The target is zinc finger protein 346 from Hymenochirus.

Target sequence (possibly a single domain; its residues carry no prefix): MADAFGSCGTAELPVGKEAVNRLIKENKHIFSDSQCKVCSAVLISESQKLAHYQSRKHANKYRRYMEIHQGEDFGLPKKLKTVS

Starting antibody Fv (heavy chain H: and light chain L:, each numbered sequentially): VH: DVQLQESGPSLVKPSQTLSLTCSVTGDSIDIEIWSWIRKFPGNRLEYMGFVNDNGQTDYNPSLKSRISITRDTSKNQYYLDLNSVTTEDTATYYCANVLGTYWGQGTLVTVSA VL: DIVLTQSPATLSVTPGNSVSLSCRASQSVSSDLHWYQQKSHESPRLLIKYASERLSGIPSRFSGSGSGTDFTLSINSVETEDFGMYFCQQLEQLPLTFGGGTKLEIK

Backbone model:
């Protein structure tokens, strides 16, 4: 099965506290300040939260999650693309 | 709105297991990390541990051999079991999310012969 | 464990005056420090998250400052409803820990 990850353009990562907080607010069913259900990550400190949600590892897993759940688009959410 | 309510016995004998339930209602229940915190006589607060909806836990090392925190997602409840209690476990027990934005009302548990 | 030392243990104030409550950590907690108010027979109420971010609904007379090891909760023009216990909590590392509290009482 061909992996579509390389054929999707690289989406811009959220940068900064405000961009991360917007990402969380718009995806409250899978993200919070204390955990990311997509990555099964527990994020107690603010530095852990920011490092996780700004990471490429998170963005890749989030993209895969969205592809599996047949989201409204086939890439990262629009808000992630507008943050850089 | 999220609401939390503790329930369970108010009196437990030494050497028994203290078992409490936290019932959670409202929005965003499944994304929060739920914790137990207790307040001793004299106003000392102690974090006991947490559980999330995937079953991941963390326990305060001071309690690790005695504590178990579990969750039943179908009932929106999570539970505290504290084994082998002594009178030093007398406290008001709270359930709360780990970041502290939601708290139950607290339940006083007295450990006495 | 990170130890949080709150001072003073008791602070007596006449309503209308301003006060500052101190929380000092045994090692850096960055800005991962929360402030709670707890009145008699009530649960803790989160006032300030991450050292300085006031929660919605908390009166503007409450403010938090500091980072690293030294933190302050300030209450400008104390009102009668403000009397009670105040606790700090660090969230930098597990286990999460609380300070011993400051009792704010009427002078």
């Amino acid at each position: 099965m061909a992996d579509a990850f390389g054929s999707c353009g690289t989406a811009e990562l959220p940068v900064g506290k405000e961009a991360v907080n917007r990402l969380i607010k718009e995806n409250k069913h899978i993200f919070s300040d204390s955990q990311c259900k997509v990555c099964s990550a527990v994020l107690i400190s603010e530095s852990q939260k920011l490092a996780h949600y700004q990471s490429r590892k998170h963005a890749n897993k989030y993209r895969r999650y969205m592809e599996i759940h047949q989201g409204e688009d086939f890439g990262l959410p629009k808000k992630l693309k507008t943050v850089s | 709105d999220v609401q939390l309510q503790e329930s369970g016995p108010s009196l437990v004998k030494p050497s028994q297991t203290l078992s409490l339930t936290c019932s959670v209602t409202g929005d965003s229940i499944d994304i929060e990390i739920w914790s137990w915190i207790r307040k001793f006589p004299g106003n000392r607060l102690e974090y006991m541990g947490f559980v999330n909806d995937n079953g991941q836990t963390d326990y305060n090392p001071s309690l690790k051999s005695r504590i178990s925190i579990t969750r039943d997602t179908s009932k929106n409840q999570y539970y505290l079991d504290l084994n082998s209690v002594t009178t030093e476990d007398t406290a008001t027990y709270y359930c709360a999310n780990v970041l502290g934005t939601y708290w139950g009302q607290g339940t006083l548990v007295t450990v006495s012969a | 464990d990170i130890v949080l030392t709150q001072s003073p243990a008791t602070l007596s104030v006449t309503p209308g005056n301003s006060v500052s409550l101190s929380c000092r950590a045994s090692q850096s907690v960055s800005s991962d420090l929360h402030w709670y108010q707890q009145k008699s027979h009530e649960s803790p109420r989160l006032l300030i998250k991450y050292a300085s971010e006031r929660l919605s609904g908390i009166p503007s007379r409450f403010s938090g400052s500091g980072s690293g090891t030294d933190f302050t909760l300030s209450i400008n023009s104390v009102e009668t409803e403000d009397f009670g216990m105040y606790f700090c909590q660090q969230l930098e590392q597990l286990p999460l820990t609380f300070g011993g509290g400051t009792k704010l009482e009427i002078k």

All structures and effects on binding described here come from computation, not measurement.

## Mutant 1

The starting design, our first reference, has no reliably modelled position on the target, so its contacts are unknown. Hypothetically, would H:Leu99→Thr, L:Asp32→Glu and L:Glu53→Asp together make it worse at binding or better?

Prediction: Worse. The mutant cannot be placed reliably either, so there are no contacts to explain the drop.

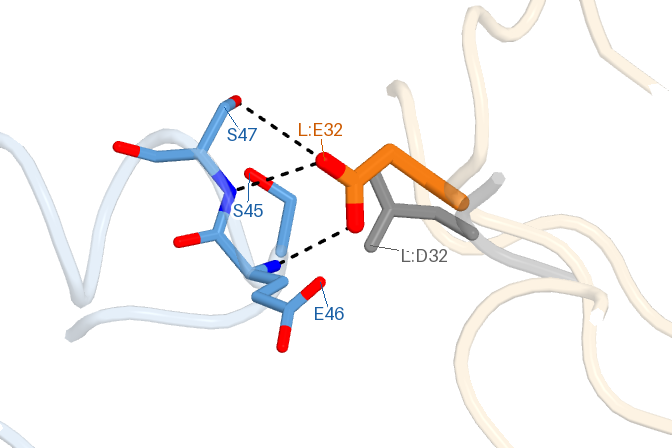
L:Asp32→Glu near target Ser45, Glu46 and Ser47, with the old side chain gray, the new one orange and the target blue. Only one of the repeated predictions is pictured each time, with dashes for its possible hydrogen bonds; a bond that most other predictions lack is treated as absent in the text.

## Mutant 2

H:Asp53→Asn removes a negative charge from CDR-H2, at a position with no known partner. Which better describes this mutant: a stronger predicted binder than the reference, or a weaker one?

Prediction: A weaker one. Its placement stays uncertain, but since Asn and Asp are so similar in shape, the charge may be useful.

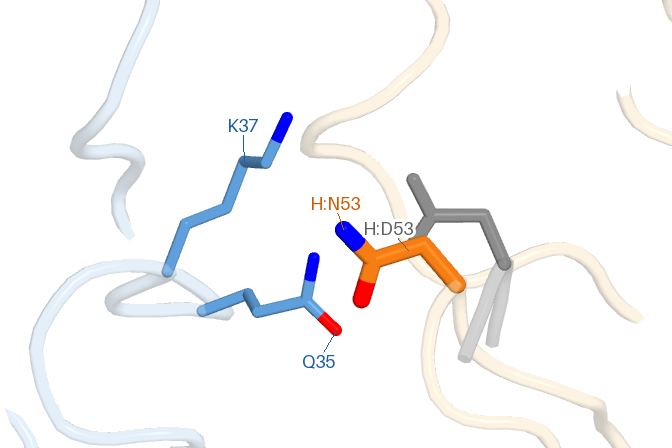
H:Asp53→Asn near target Gln35 and Lys37.

## Mutant 3

H:Ile33→Thr, H:Asn54→Asp and L:Glu92→Gln alter CDR-H1, CDR-H2 and CDR-L3, again with no established contacts to go on. Do they weaken predicted binding?

Prediction: No, they strengthen it greatly, and this mutant becomes the reference. A well-defined complex emerges. H:Thr33 hydrogen-bonds to Ser34, while H:Asp54 hydrogen-bonds to Gln35 and forms a salt bridge with Lys37. L:Gln92 only grazes Ile44, Ser45 and Ser47. The new polar pairings plausibly anchor the antibody, though no single replacement can take the credit.

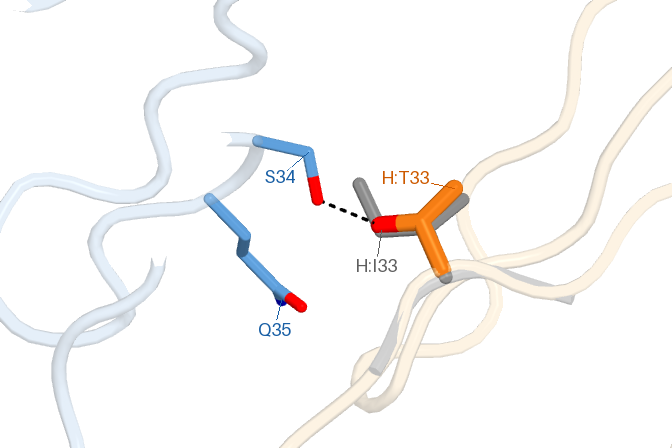
H:Ile33→Thr near target Ser34 and Gln35, with the old binder laid onto the new pose.

## Mutant 4

H:Ile29 lightly touches Lys28 and His29. In CDR-L3, L:Gln92 and L:Gln93 both brush Ile44. Would H:Ile29→His, L:Gln92→Ser and L:Gln93→Lys make modelled binding worse or better?

Prediction: Much worse. The complex is no longer well defined. Such faint contacts hardly explain this; one possibility is that H:Ile29 supports the shape of its own loop.

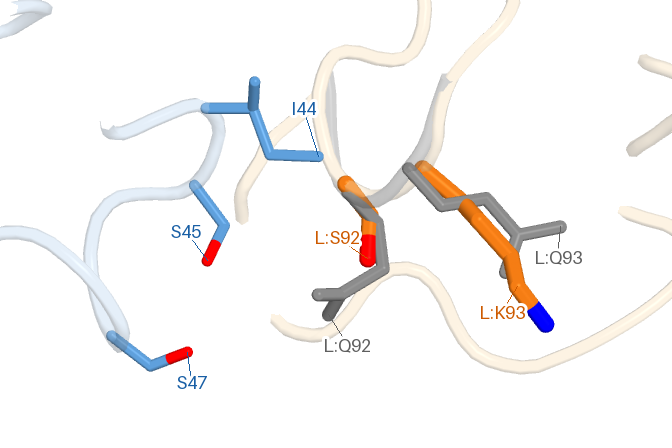
L:Gln92→Ser and L:Gln93→Lys near target Ile44, Ser45 and Ser47, with the mutant laid onto the earlier pose.

## Mutant 5

This mutant combines H:Ile29→Val, H:Ile31→Tyr and L:Glu53→Gly. Beside the lightly engaged H:Ile29, H:Ile31 lies against His29 through Ser32, Gln35 and Lys37, and its backbone hydrogen-bonds to that of Lys28. L:Glu53 forms a salt bridge with Lys17, though it is near the like-charged Glu46. Is the mutant a stronger or a weaker predicted binder?

Prediction: A far weaker one, with no dependable placement. Tyr may crowd a snug site, and Gly cannot form the salt bridge; either could contribute.

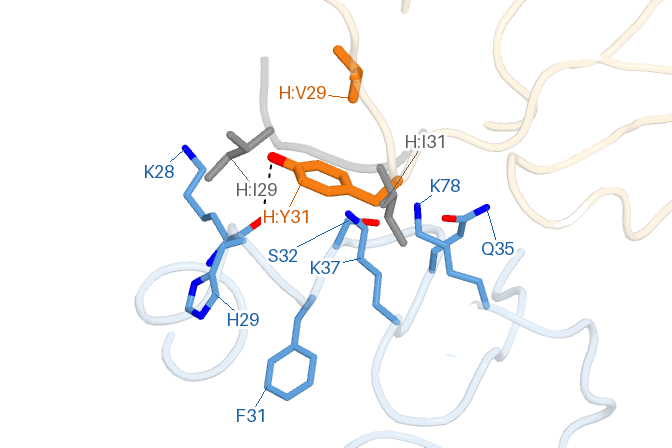
H:Ile31→Tyr and H:Ile29→Val near target Lys28, His29, Phe31, Ser32, Gln35 and Lys37.

## Mutant 6

H:Leu99, in CDR-H3, rests against the target's Asp33. Does H:Leu99→Gln weaken predicted binding?

Prediction: No, it strengthens it, and the reference now carries H:Gln99. The new residue also rests against Asp33, without a new hydrogen bond. A flexible polar amide is probably a better neighbour for a carboxylate than a hydrocarbon is.

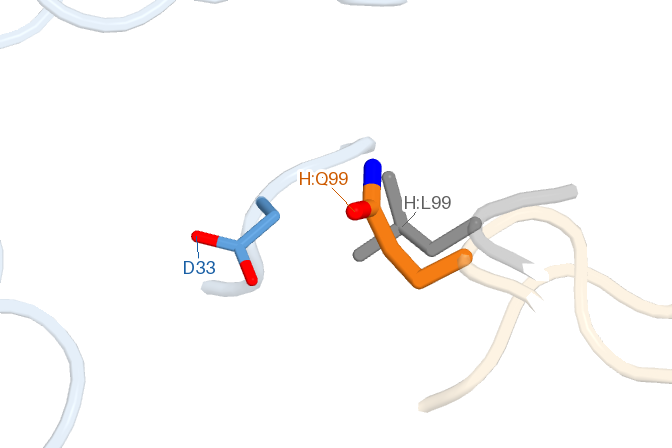
H:Leu99→Gln beside target Asp33.

## Mutant 7

H:Ser28 has no lasting target contact, H:Ile31 has many, and H:Asn52 leans on Gln35. Hypothetically, would H:Ser28→Leu, H:Ile31→Leu and H:Asn52→Ser make binding worse or better?

Prediction: Much worse. The antibody shifts. H:Leu28 remains unengaged and H:Ser52 still meets Gln35, but H:Leu31 loses His29, Gln35 and the backbone bond to Lys28. H:Asp54 also loses its bond to Gln35. New backbone hydrogen bonds, from H:Leu31 to Ser32 and H:Glu32 to Gln35, apparently do not compensate. Side-chain shape at H:31 may matter, although it is not tested alone.

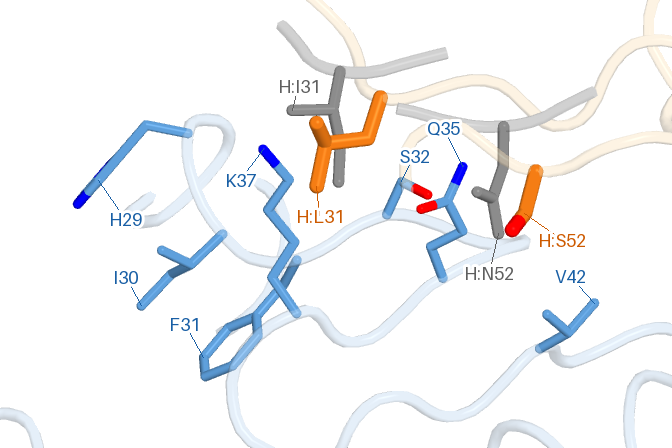
H:Ile31→Leu and H:Asn52→Ser near target His29 through Ser32, Gln35, Lys37 and Val42.

## Mutant 8

H:Thr33 hydrogen-bonds to Ser34. Which better describes the H:Thr33→Asn mutant: a stronger predicted binder than the reference, or a weaker one?

Prediction: A far weaker one, which no longer settles clearly on the target. Asn can hydrogen-bond too, but its polar atoms sit farther out. The site seems to need the compact shape and hydroxyl of Thr.

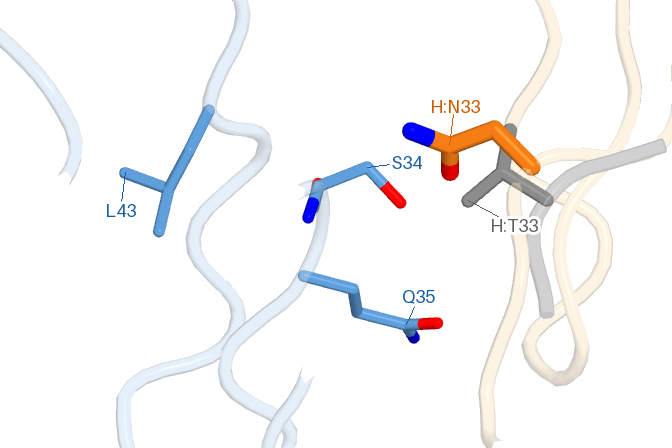
H:Thr33→Asn near target Ser34, Gln35 and Leu43, with the mutant laid onto the earlier pose.

## Mutant 9

H:Gln99 lies against Asp33. Does H:Gln99→Ile weaken predicted binding?

Prediction: Yes, severely. Ile still reaches Asp33, but the antibody moves and H:Asp53 no longer nestles against Lys37. Ile is nonpolar and, like the Thr in mutant 1, branches next to the backbone, which may suit this loop poorly.

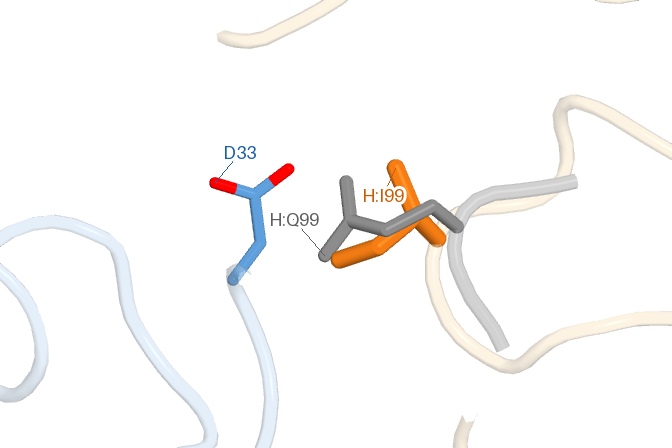
H:Gln99→Ile beside target Asp33.

## Mutant 10

H:Asp27 has no stable partner on the target, while L:Tyr50 in CDR-L2 lies against Glu46. Would H:Asp27→Arg with L:Tyr50→Ile make modelled binding worse or better?

Prediction: Much worse. The binding position becomes uncertain. Ile may not replace the broad ring against Glu46, and Arg brings positive charge to a loop that faces target lysines. The two effects cannot be separated.

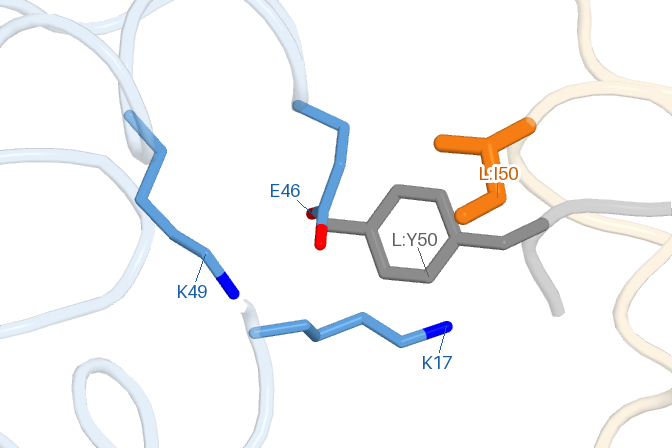
L:Tyr50→Ile near target Lys17, Glu46 and Lys49.

## Mutant 11

H:Gln56 contacts Val42. L:Asp32 contacts Ser45 and hydrogen-bonds to the Glu46 backbone, while L:Gln92 skims Ile44 and Ser45. With H:Gln56→Asn, L:Asp32→Asn and L:Gln92→Arg, is the predicted binder stronger or weaker?

Prediction: Far weaker, and it cannot be positioned with confidence. The shorter H:Asn56 might fall short of Val42, or the long Arg might crowd the interface, but the cause is unresolved.

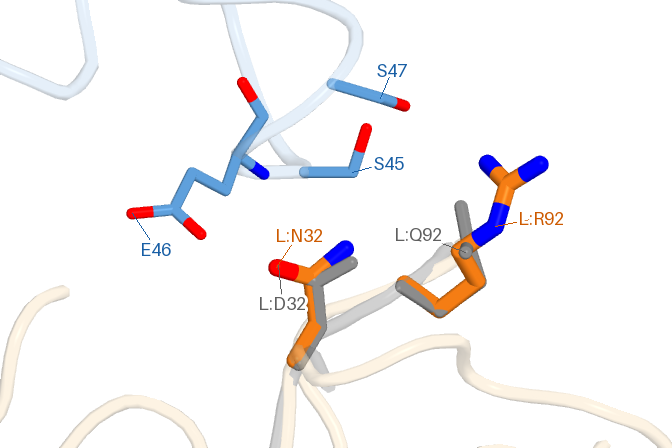
L:Asp32→Asn and L:Gln92→Arg near target Ser45, Glu46 and Ser47, with the mutant laid onto the earlier pose.

## Mutant 12

H:Asp54 hydrogen-bonds to Gln35 and sits against Lys37 in a salt bridge. Does H:Asp54→Gln weaken predicted binding?

Prediction: Yes, by a wide margin. Gln stays against Lys37 and bonds to its backbone, but the salt bridge is gone. The antibody shifts, and both H:54 and H:Asp53 lose their hydrogen bonds to Gln35. The extra length probably disrupts this network.

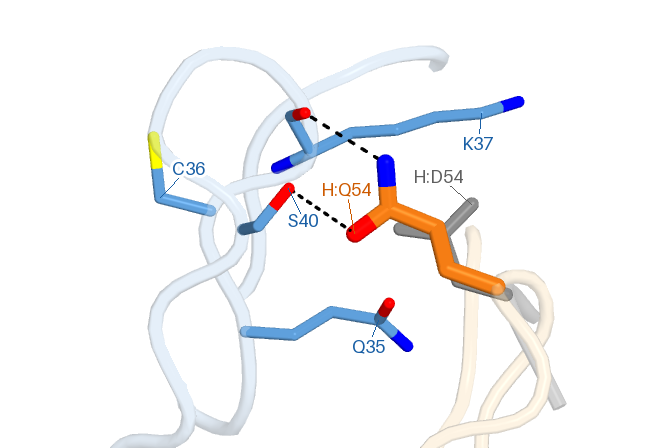
H:Asp54→Gln near target Gln35, Cys36, Lys37 and Ser40.

## Mutant 13

H:Asp30 forms a salt bridge with Lys28, as H:Asp54 does with Lys37. Hypothetically, would H:Asp30→Phe with H:Asp54→Asn make binding worse or better?

Prediction: Neither; it is about the same, and the reference is kept. Both salt bridges disappear, but Phe lies against Lys28, while Asn keeps its contact with Lys37 and hydrogen-bonds to Gln35 and Ser40. Size and hydrogen bonding may count for more than charge at H:54, though the replacements could be offsetting each other.

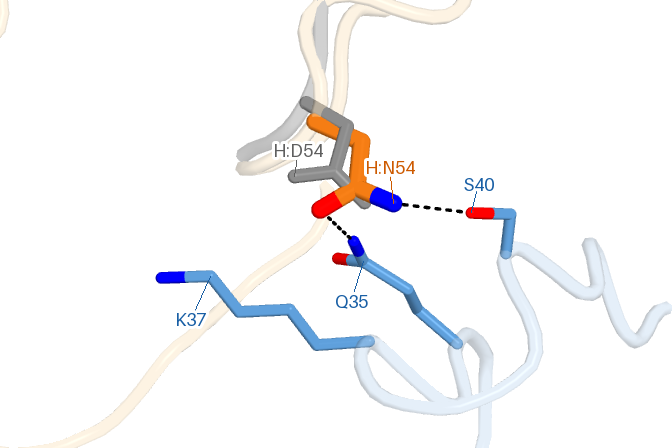
H:Asp54→Asn near target Gln35, Lys37 and Ser40.

## Mutant 14

L:Leu96, in CDR-L3, only just reaches Ile44. Which better describes the L:Leu96→Phe mutant: a stronger predicted binder or a weaker one?

Prediction: A much weaker one, lacking a clear binding position. This position typically lies where the heavy and light chains meet, so a rigid ring may disturb their fit or crowd Ile44.

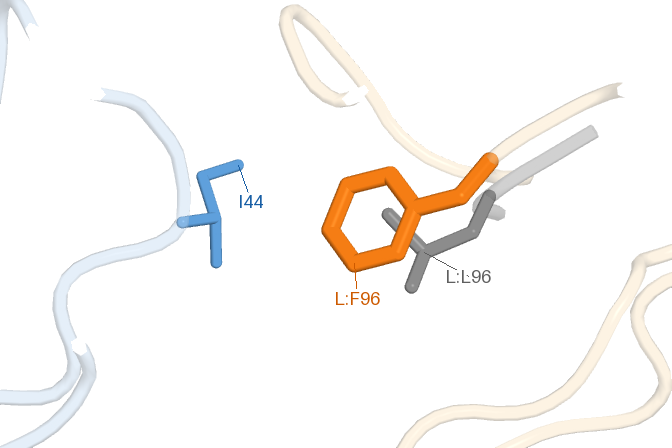
L:Leu96→Phe beside target Ile44.

## Mutant 15

H:Ser28 makes no persistent contact, whereas H:Ile31 combines broad packing with its backbone bond to Lys28. Do H:Ser28→Tyr and H:Ile31→Phe weaken predicted binding?

Prediction: Yes, greatly. Tyr finds no partner. Phe packs against the same residues as Ile, but the antibody shifts, losing the Lys28 backbone bond and the bridge from H:Asp54 to Lys37. The ring may wedge the surfaces out of alignment.

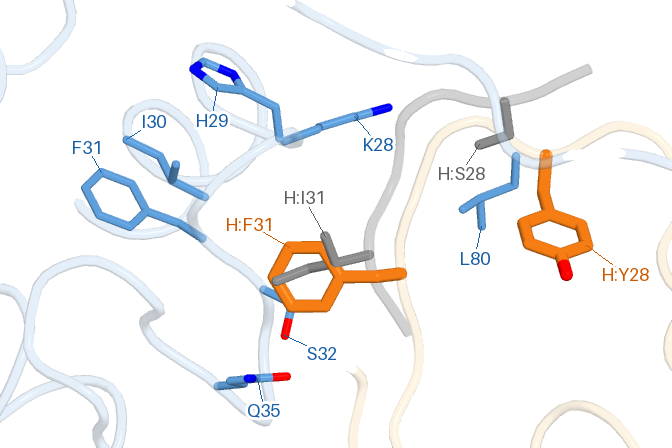
H:Ile31→Phe and H:Ser28→Tyr near target Lys28 through Ser32 and Gln35.

## Mutant 16

H:Asp54 engages both Gln35 and Lys37. Would H:Asp54→Tyr make modelled binding worse or better?

Prediction: Much worse. No trustworthy arrangement remains. Together with the Gln and Asn mutants, this suggests room for only a short polar side chain.

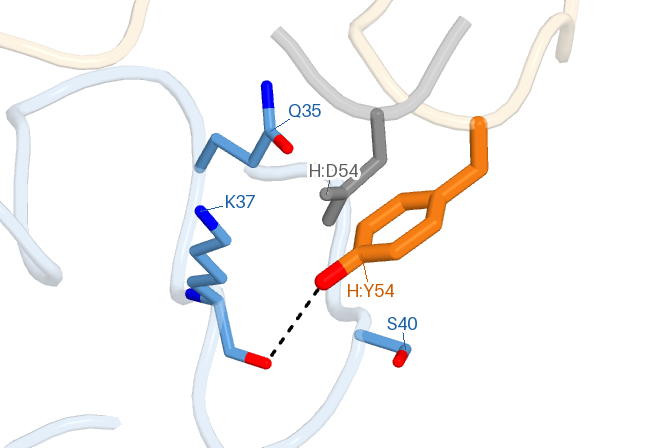
H:Asp54→Tyr near target Gln35, Lys37 and Ser40.

## Mutant 17

H:Asp53 makes a backbone hydrogen bond to Gln35 and a salt bridge with Lys37. L:Asp32 contacts Ser45 and the Glu46 backbone. Do H:Asp53→Asn and L:Asp32→Asn give a stronger or a weaker predicted binder?

Prediction: A far weaker one, in a shifted position. L:Asn32 keeps the old contacts, but H:Asn53 loses Lys37 and scarcely reaches Gln35. The charge at H:53 is the likelier cause, as its removal alone also hurts in mutant 2.

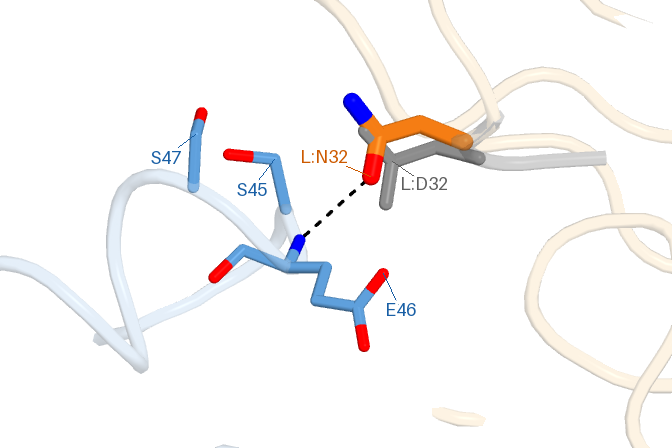
L:Asp32→Asn near target Ser45, Glu46 and Ser47.

## Mutant 18

H:Gly26 has no regular target contact, and L:Leu91 brushes Ile44 and Ser45. Do H:Gly26→Ser and L:Leu91→Lys weaken predicted binding?

Prediction: No, they strengthen it, and both enter the reference. Ser stays unengaged, Lys makes the same light contacts as Leu, and H:Gln99 no longer rests against Asp33. The contacts do not explain the gain, although Lys might ease the repulsion between L:Asp32 and Glu46.

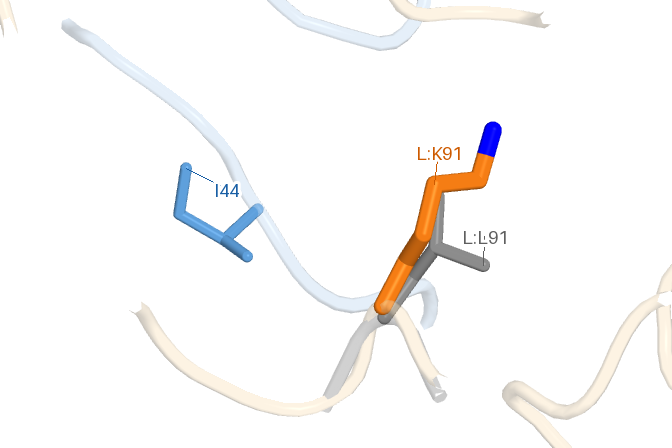
L:Leu91→Lys beside target Ile44.

## The resulting design

Mutant 18 is the best overall, with a confidently modelled interface and far better predicted binding than the start. It carries H:Gly26→Ser, H:Ile33→Thr, H:Asn54→Asp, H:Leu99→Gln, L:Leu91→Lys and L:Glu92→Gln.

Final sequence: VH: DVQLQESGPSLVKPSQTLSLTCSVTSDSIDIETWSWIRKFPGNRLEYMGFVNDDGQTDYNPSLKSRISITRDTSKNQYYLDLNSVTTEDTATYYCANVQGTYWGQGTLVTVSA VL: DIVLTQSPATLSVTPGNSVSLSCRASQSVSSDLHWYQQKSHESPRLLIKYASERLSGIPSRFSGSGSGTDFTLSINSVETEDFGMYFCQQKQQLPLTFGGGTKLEIK

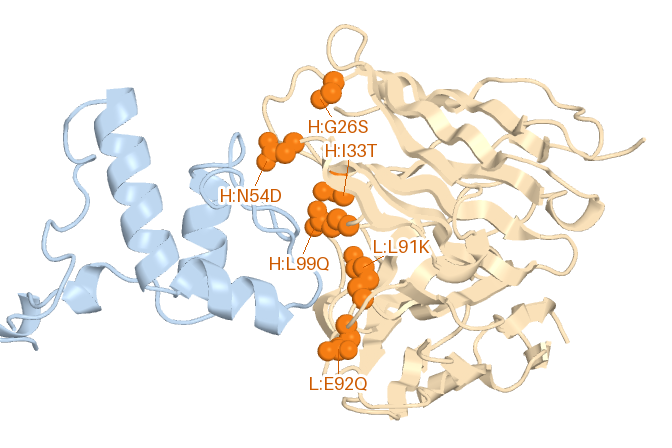
The whole final complex, with the target pale blue, the binder pale orange and the side chains that differ from the start as orange spheres.

## What this target wants

The predictions favor a close fit of CDR-H1 and CDR-H2 to the target loop from Lys28 to Lys37. H:Ile31 provides broad packing and a backbone bond, and every mutant that alters it fares badly, though always alongside other replacements. H:Thr33 offers Ser34 a compact hydroxyl. At Gln35 and Lys37, the preference is for negative charge at H:53 and a short hydrogen-bonding residue at H:54: Asp, or perhaps Asn. The salt bridge from H:Asp30 to Lys28 appears more negotiable.

Around this core, H:Phe50, H:Gln56 and L:Leu94 cover the hydrophobic Val42 and Ile44. L:Asp32 and L:Tyr50 meet Ser45 and Glu46, and L:Glu53 pairs with Lys17, although none of these is tested alone. At H:99, the predictions favor Gln over Leu or Ile.

They argue against Asn at H:33 or H:53, long or bulky side chains at H:54, and aromatic rings at L:96 and probably H:31. Even lightly touching positions deserve care, since changing them can unsettle the whole modelled complex.